# Mutating an antibody against a DUF1491 protein

The target is a DUF1491 domain-containing protein from Rhodobacterales: MSEIGMTLSRLSSDSWISSYRQHLQLEGIPFYILKKGNSVAGSILIKVSMSGDLAKVYHNVLDAKGDSNWDVLIEGNHEEIDKSLERQISFDSDLWLLEVEEKEGKCLLDKPFLKRG

The starting binder is an antibody Fv: VH: DVQLQESGPSLVKPSQTLSLTCSVTGDSIRFIPWSWIRKFPGNRLEYMGYVLPSGNAIYNPSLKSRISITRDTSKNQYYLDLNSVTTEDTATYYCANYNLKYWGQGTLVTVSA VL: DIVLTQSPATLSVTPGNSVSLSCRASQSVSANLHWYQQKSHESPRLLIKYASQLVSGIPSRFRGRGRGTRFRLSINSVETEDFGMYFCQQGLSSIKTFGGGTKLEIK

Computed backbone of the complex, before any changes:
Amino acid sequence: MSEIGMTLSRLSSDSWISSYRQHLQLEGIPFYILKKGNSVAGSILIKVSMSGDLAKVYHNVLDAKGDSNWDVLIEGNHEEIDKSLERQISFDSDLWLLEVEEKEGKCLLDKPFLKRG
Amino acid sequence: DVQLQESGPSLVKPSQTLSLTCSVTGDSIRFIPWSWIRKFPGNRLEYMGYVLPSGNAIYNPSLKSRISITRDTSKNQYYLDLNSVTTEDTATYYCANYNLKYWGQGTLVTVSA
Amino acid sequence: DIVLTQSPATLSVTPGNSVSLSCRASQSVSANLHWYQQKSHESPRLLIKYASQLVSGIPSRFRGRGRGTRFRLSINSVETEDFGMYFCQQGLSSIKTFGGGTKLEIK
């Protein structure tokens, strides 16, 4: 049945990122690749830069039902966030780092078609 | 050079709390996620959970009601507390970074009356 | 839960011969599958990341392949230092899971 195929189908990292960029572009939300990672399966971190020197970093989490979700890894000011990202790259050079700029934190990661399996 | 070292008791009585410390040298623990893993007699490995840079932790659902992972960034240490242990919690406990590239040496904890 | 099933549980081999170990995932993990070696009284050592990428410092006789749900680790011309436990590990979910292991032992 479709459950296995739907919940576990997954684009390569670079294909998912390309799709995400296109969705953000349609909403007029600025998007940047701060660091390229492993194109096939590199983990993706998304920094969402908001107004007031605030940022959140999302990472992909497989929840208890086996569904993929984007959860907050760290939040704070830009200085703290950028130090964390530098350290995370030093521990995993295959990571992708993306940045999204939206003053209220709108980043489309709650949309079903952008969830990852 | 990043190094991790587990410390704590080697023997814990049933129903007590198992408490372990991971001391990290060579880098700050503040900025990346850090994890605990255990290996049972018979070679089964279990990822127990990890603590985030935010200080929040995510736990293996099989352990959720019994496990706590915390940290003290001023000491560059993070901790495992496992409540209400039984003999089935006898294992070698490892600390490691989130993506499991750097591991401690492991410490055997026996749960016995 | 993503369950990883390794086979065989034990593999006996004469040094110089080649072996292949299997890991099957209960659901697709894409290429987010990694292989570890653990010798007695040591911590696990990463051999292969992302299914097929050899880690720096690991001998080229180790080779990984696979994608989705089926993965293999091959060791060409097994050497005496290769005996021990081998684990696959998926990194797709936040809570990682490991296969049950394959013990590689001398025949």

The site spans a helical face (E80 to F91), strands (H59 to D63, V72 to E75) and loops that include R10, V40, A41 and D94. Antibody residues are marked heavy or light and numbered sequentially along each chain; unmarked residues are the target's.

All structures and binding effects here are computed predictions, with no laboratory measurement behind them. Each mutant is made from, and compared with, the best design so far, called the template.

## Heavy Y50H + light S28R + light Y50K

What do these three mutations do to the starting design?

Predicted affinity decreases. Heavy Y50 and light S28 only graze the target, while light Y50 rests against A41 and D94. Losing that ring may matter, but the mutant cannot be placed reliably, so the cause is unclear.

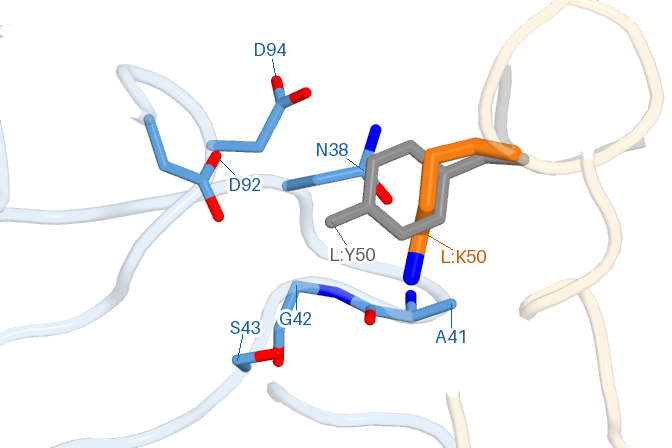
Light Y50K, laid onto the earlier pose near A41 and D94, with the old side chain gray, the new one orange and target residues blue. Throughout, dashed lines are the polar contacts of just the one model drawn; only those that persist from model to model count as bonds in the text.

## Heavy F31R

Can arginine replace this CDR-H1 phenylalanine?

The result is a large predicted loss. Heavy F31 lies along K83, S84 and R87. The mutant's pose is uncertain, but arginine would plausibly be repelled by K83 and R87.

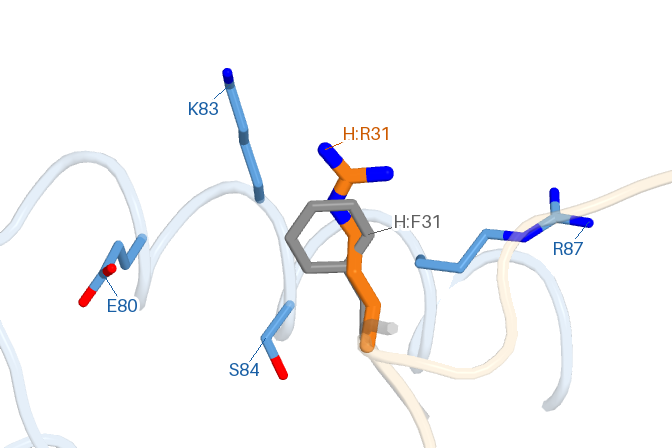
Heavy F31R beside E80, K83, S84 and R87.

## Heavy S54V

How does valine compare with serine in CDR-H2?

Predicted affinity increases greatly, and this mutant becomes the template. Serine only brushes L73, whereas valine packs against it and makes a backbone-to-backbone hydrogen bond with it. A nonpolar branch probably suits this leucine.

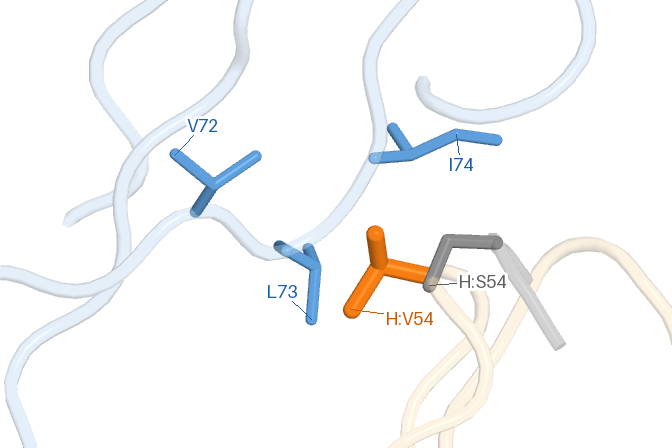
Heavy S54V beside V72, L73 and I74.

## Light S93L

What does leucine do here in CDR-L3?

It brings a predicted gain and is kept. Where serine skims L62 and D63, leucine settles against both and reaches A64, probably burying more nonpolar surface.

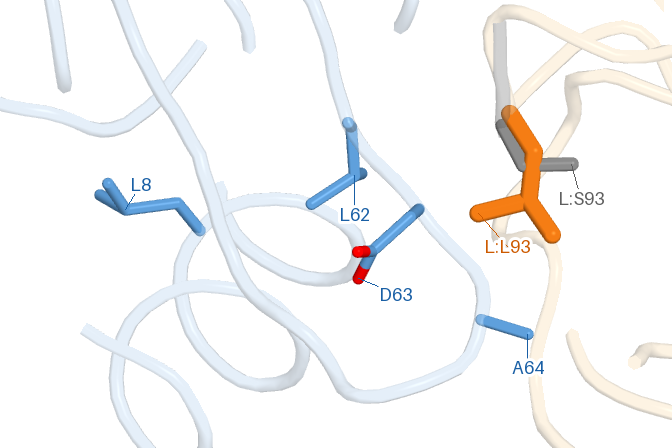
Light S93L beside L62, D63 and A64.

## Light S94G

What happens with glycine at the next position?

This is a much poorer predicted binder. Light S94 contacts V61 and hydrogen-bonds to the L62 backbone through both main chain and side chain. Glycine loses these bonds, and light L92 and light L93 slip off L62, suggesting that the serine anchors the loop.

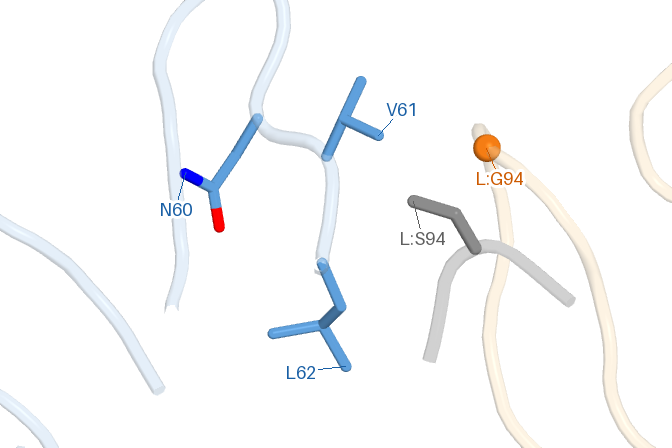
Light S94G beside N60, V61 and L62.

## Heavy V54K + light A31H

How do lysine in CDR-H2 and histidine in CDR-L1 fare?

Together they give a predicted loss. Heavy K54 touches V72 and L73 but lacks valine's backbone hydrogen bond, a possible cause. Light H31 meets V40 just as alanine does.

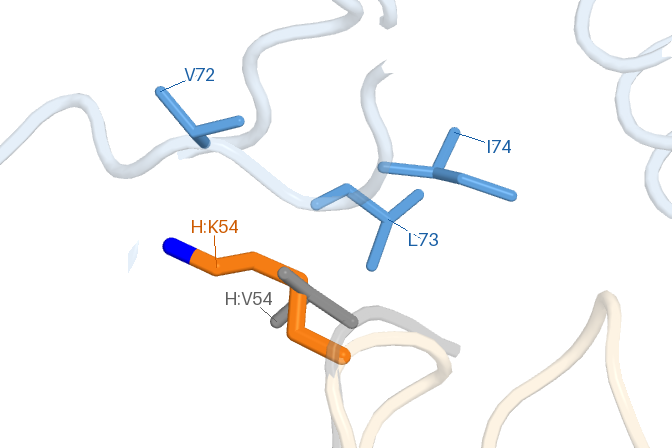
Heavy V54K beside V72, L73 and I74.

## Heavy V54S + light S30D + light V55M

What if serine returns to CDR-H2 alongside two light mutations?

Predicted affinity decreases. Heavy S54 keeps the backbone bond to L73 but loses the packing, which points to the value of valine's side chain. Light position 30 still only grazes V40, and light position 55 has no stable contact.

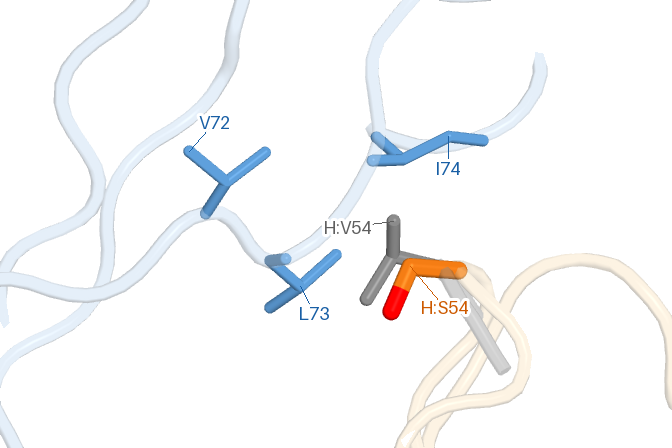
Heavy V54S beside V72, L73 and I74.

## Heavy L52V + light A31I

What comes of shrinking one side chain and enlarging another?

The mutant is a better predicted binder and the new template. Heavy position 52 shifts its contact from H59 to L73, while light I31 covers A41 as well as V40. Both pair nonpolar surfaces, so either could be responsible.

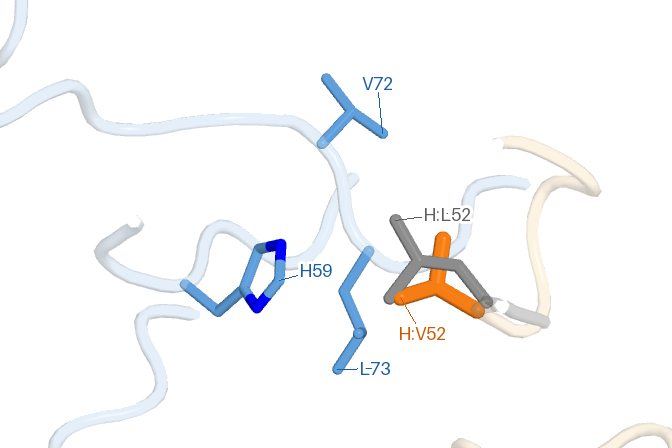
Heavy L52V beside H59, V72 and L73.

## Heavy D27Y + light I31N

How does the template respond to tyrosine in CDR-H1 and asparagine in CDR-L1?

Predicted affinity decreases sharply. Heavy Y27 touches R87 and F91 but cannot form aspartate's salt bridge with R87, and polar light N31 gives up A41. New contacts elsewhere with H59, D92 and N38 apparently do not compensate.

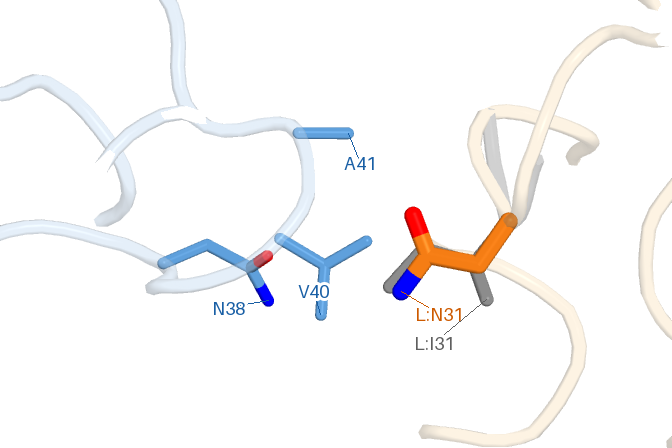
Light I31N beside N38, V40 and A41.

## Heavy F31W + light Y50F + light V55M

What do two aromatic swaps and a methionine achieve?

They yield a predicted gain, and all three join the template. Heavy W31 keeps phenylalanine's contacts and extends to I74 and E80. Light F50 still meets A41 and D94, and light M55 makes no lasting contact. The larger ring is the likeliest contributor, though it is not tested alone.

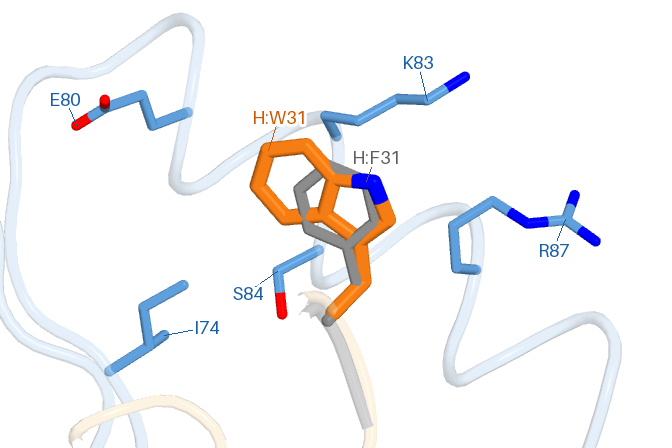
Heavy F31W beside I74, E80, K83, S84 and R87.

## Heavy P33R + light N32T + light F50D

What follows from two new charges and a threonine?

A large predicted loss follows. Light D50 trades ring packing on A41 and D94 for a negative charge near D94, probably a repulsive one. Heavy R33 gains a hydrogen bond to H59 and contact with L73, but heavy D27 leaves F91. Light T32, like asparagine, merely skims A41.

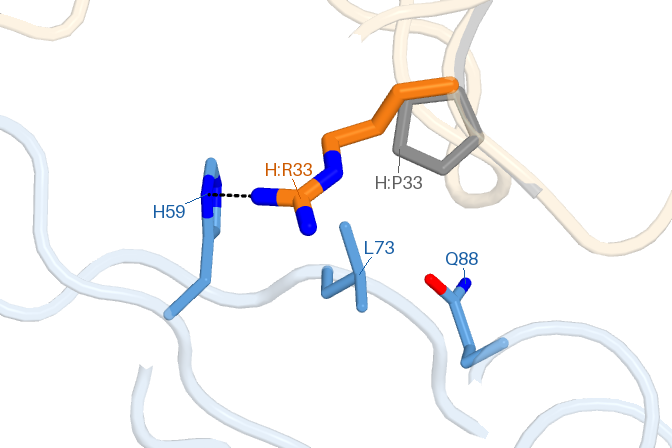
Heavy P33R beside H59, L73 and Q88.

## Heavy D27R + heavy P33L + light I31A

What does a charge reversal do alongside two nonpolar swaps?

Predicted affinity decreases greatly, and the antibody adopts a different pose. Heavy R27 moves to L62, G66 and G117, heavy L33 to the edge of S43, and light A31 to E75. Replacing the R87 salt bridge with a like charge may help drive the move.

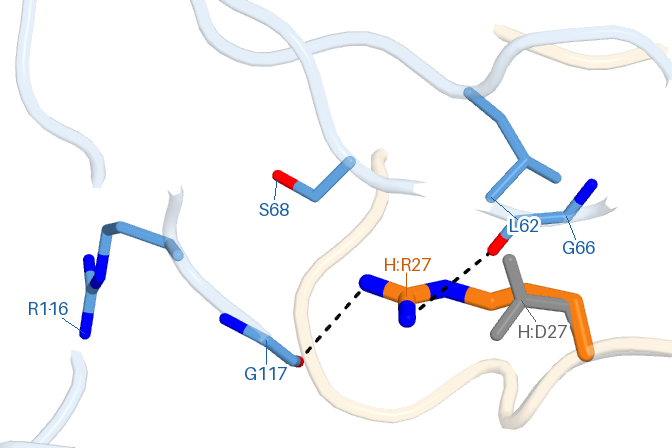
Heavy D27R near L62, G66 and G117, with the old binder laid onto the new pose.

## Heavy P33Y + heavy Y50H + light S28I

How do two new heavy rings and a light isoleucine perform?

They make a poorer predicted binder. Heavy Y33 hydrogen-bonds to H59 and presses against L73 and Q88, which proline only brushes. However, heavy position 50 loses H59 and light S94 loses V61, perhaps offsetting those additions. Light I28 just reaches R10.

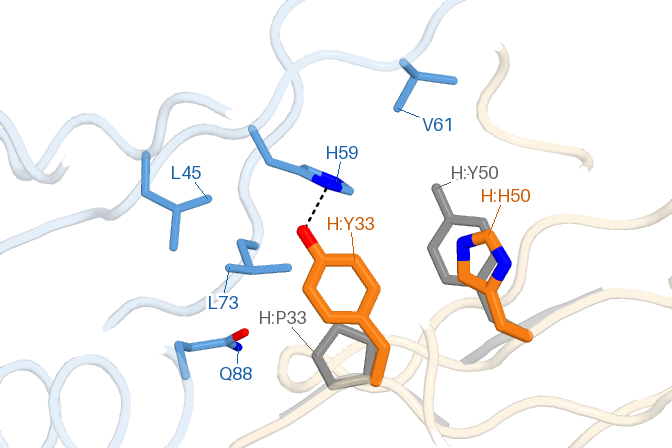
Heavy P33Y + heavy Y50H beside H59, V61, L73 and Q88.

## Heavy I32K + heavy V52I + light S30N

What is the effect of a CDR-H1 lysine with two milder swaps?

The predicted loss is large, and no reliable pose emerges. Heavy I32 normally nestles against R87, Q88 and F91, where lysine would plausibly bury a charge beside R87. Heavy V52, on L73, and light S30, near V40, also change, so the cause stays uncertain.

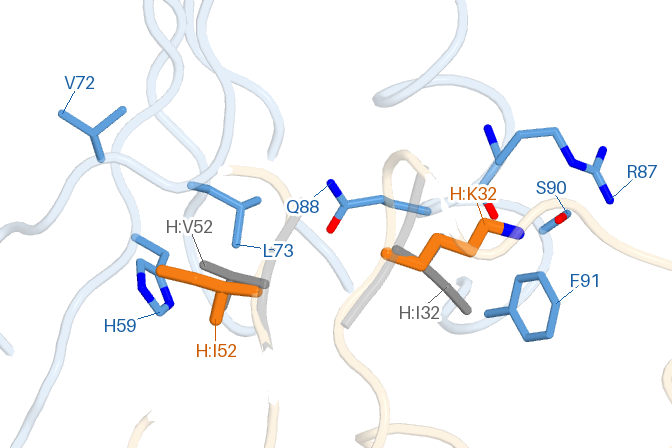
Heavy I32K + heavy V52I, laid onto the earlier pose near L73, R87, Q88 and F91.

## Heavy N97Y + light L92F

What happens when each CDR3 receives an aromatic ring?

Predicted affinity decreases. Heavy Y97 still contacts F91, and light F92 still contacts R10 and L62. Heavy W34 loses F91, so the extra bulk may crowd that pocket.

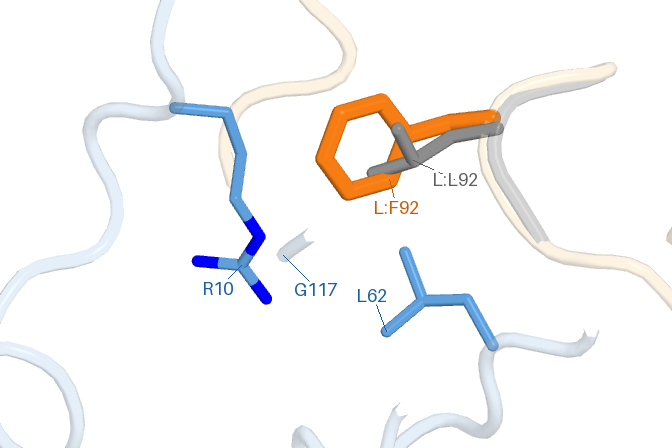
Light L92F beside R10, L62 and G117.

## Heavy N97G + light S94I

And with glycine in CDR-H3 and isoleucine in CDR-L3?

This mutant is a far poorer predicted binder. Heavy G97 loses F91, as does heavy D27, and heavy W31 loses I74. Light I94 touches V61 and L62 and keeps the main-chain hydrogen bond, but has no hydroxyl to bond to L62. Both mutations may contribute.

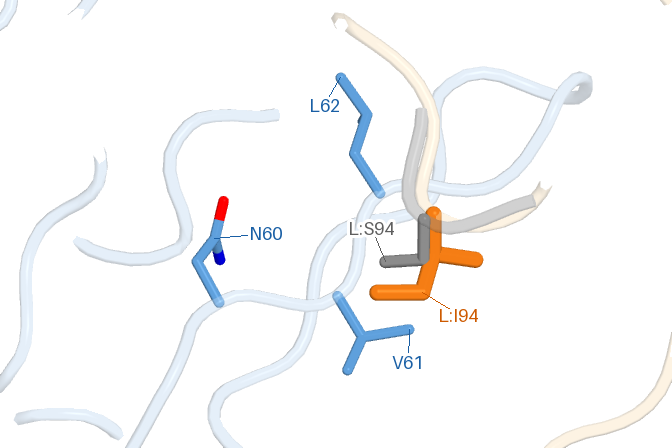
Light S94I beside N60, V61 and L62.

## Heavy V52I + heavy V54S + light I31A

What do two reversions and an isoleucine do?

They produce a predicted loss. Heavy I52 stays on L73, but heavy S54 retains only its backbone bond there, and light A31 hardly reaches V40 and A41. Reduced nonpolar contact is the likely reason.

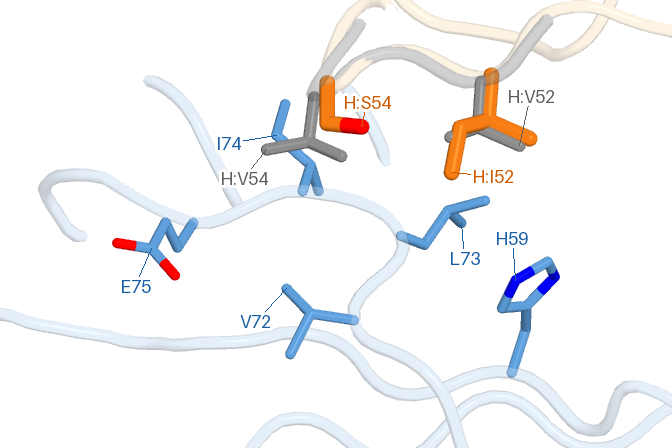
Heavy V54S + heavy V52I beside H59, V72, L73, I74 and E75.

## Heavy W31Q + light L92W

What if CDR-H1 gives up a tryptophan and CDR-L3 acquires one?

Predicted affinity decreases. Heavy Q31 keeps the backbone hydrogen bonds to S84 and Q88 but loses I74 and E80, and the salt bridge from heavy R30 to E80 disappears. Light W92 holds L62 but loses R10. Any of these losses could matter.

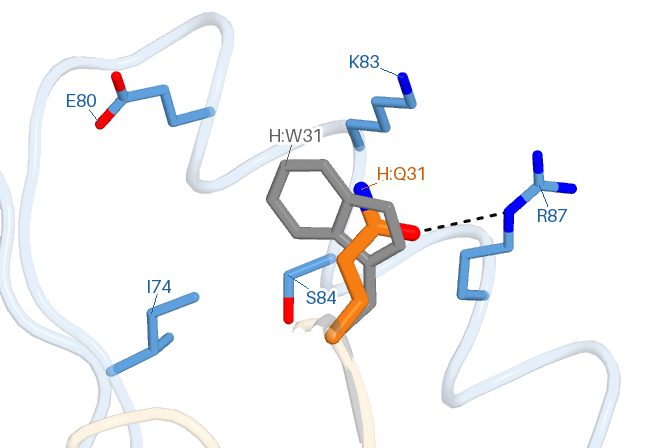
Heavy W31Q beside I74, E80, K83, S84 and R87.

## The final design

The best design carries heavy F31W + L52V + S54V and light A31I + Y50F + V55M + S93L. It is a far better predicted binder than the start, with a confidently modelled interface.

Its sequence is: VH: DVQLQESGPSLVKPSQTLSLTCSVTGDSIRWIPWSWIRKFPGNRLEYMGYVVPVGNAIYNPSLKSRISITRDTSKNQYYLDLNSVTTEDTATYYCANYNLKYWGQGTLVTVSA VL: DIVLTQSPATLSVTPGNSVSLSCRASQSVSINLHWYQQKSHESPRLLIKFASQLMSGIPSRFRGRGRGTRFRLSINSVETEDFGMYFCQQGLLSIKTFGGGTKLEIK

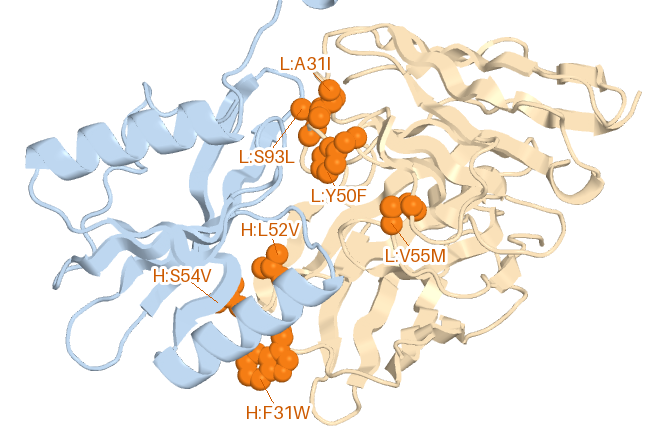
The final complex, with the target pale blue, the binder pale orange and side chains that differ from the start as orange spheres.

## What does this target want from a binder?

On the helical face, the predictions favor a large aromatic at heavy 31, an acid at heavy 27 for R87, and arginine at heavy 30 for E80. F91 stays enclosed by heavy V2, I32, W34, N97 and Y102.

Elsewhere they favor aliphatic side chains: valines at heavy 52 and 54 against L73, isoleucine at light 31 against V40 and A41, and leucines at light 92 and 93 against L62. Light 94 is best left as serine, bonded to the L62 backbone. Near D94, the favored design has a ring at light 50 and a salt bridge from light K49.

The predictions argue against positive charge near K83 and R87, negative charge near D94, and glycine at light 94. Resizing heavy N97 also looks unfavorable, although that lesson, like several others, rests on combined mutations.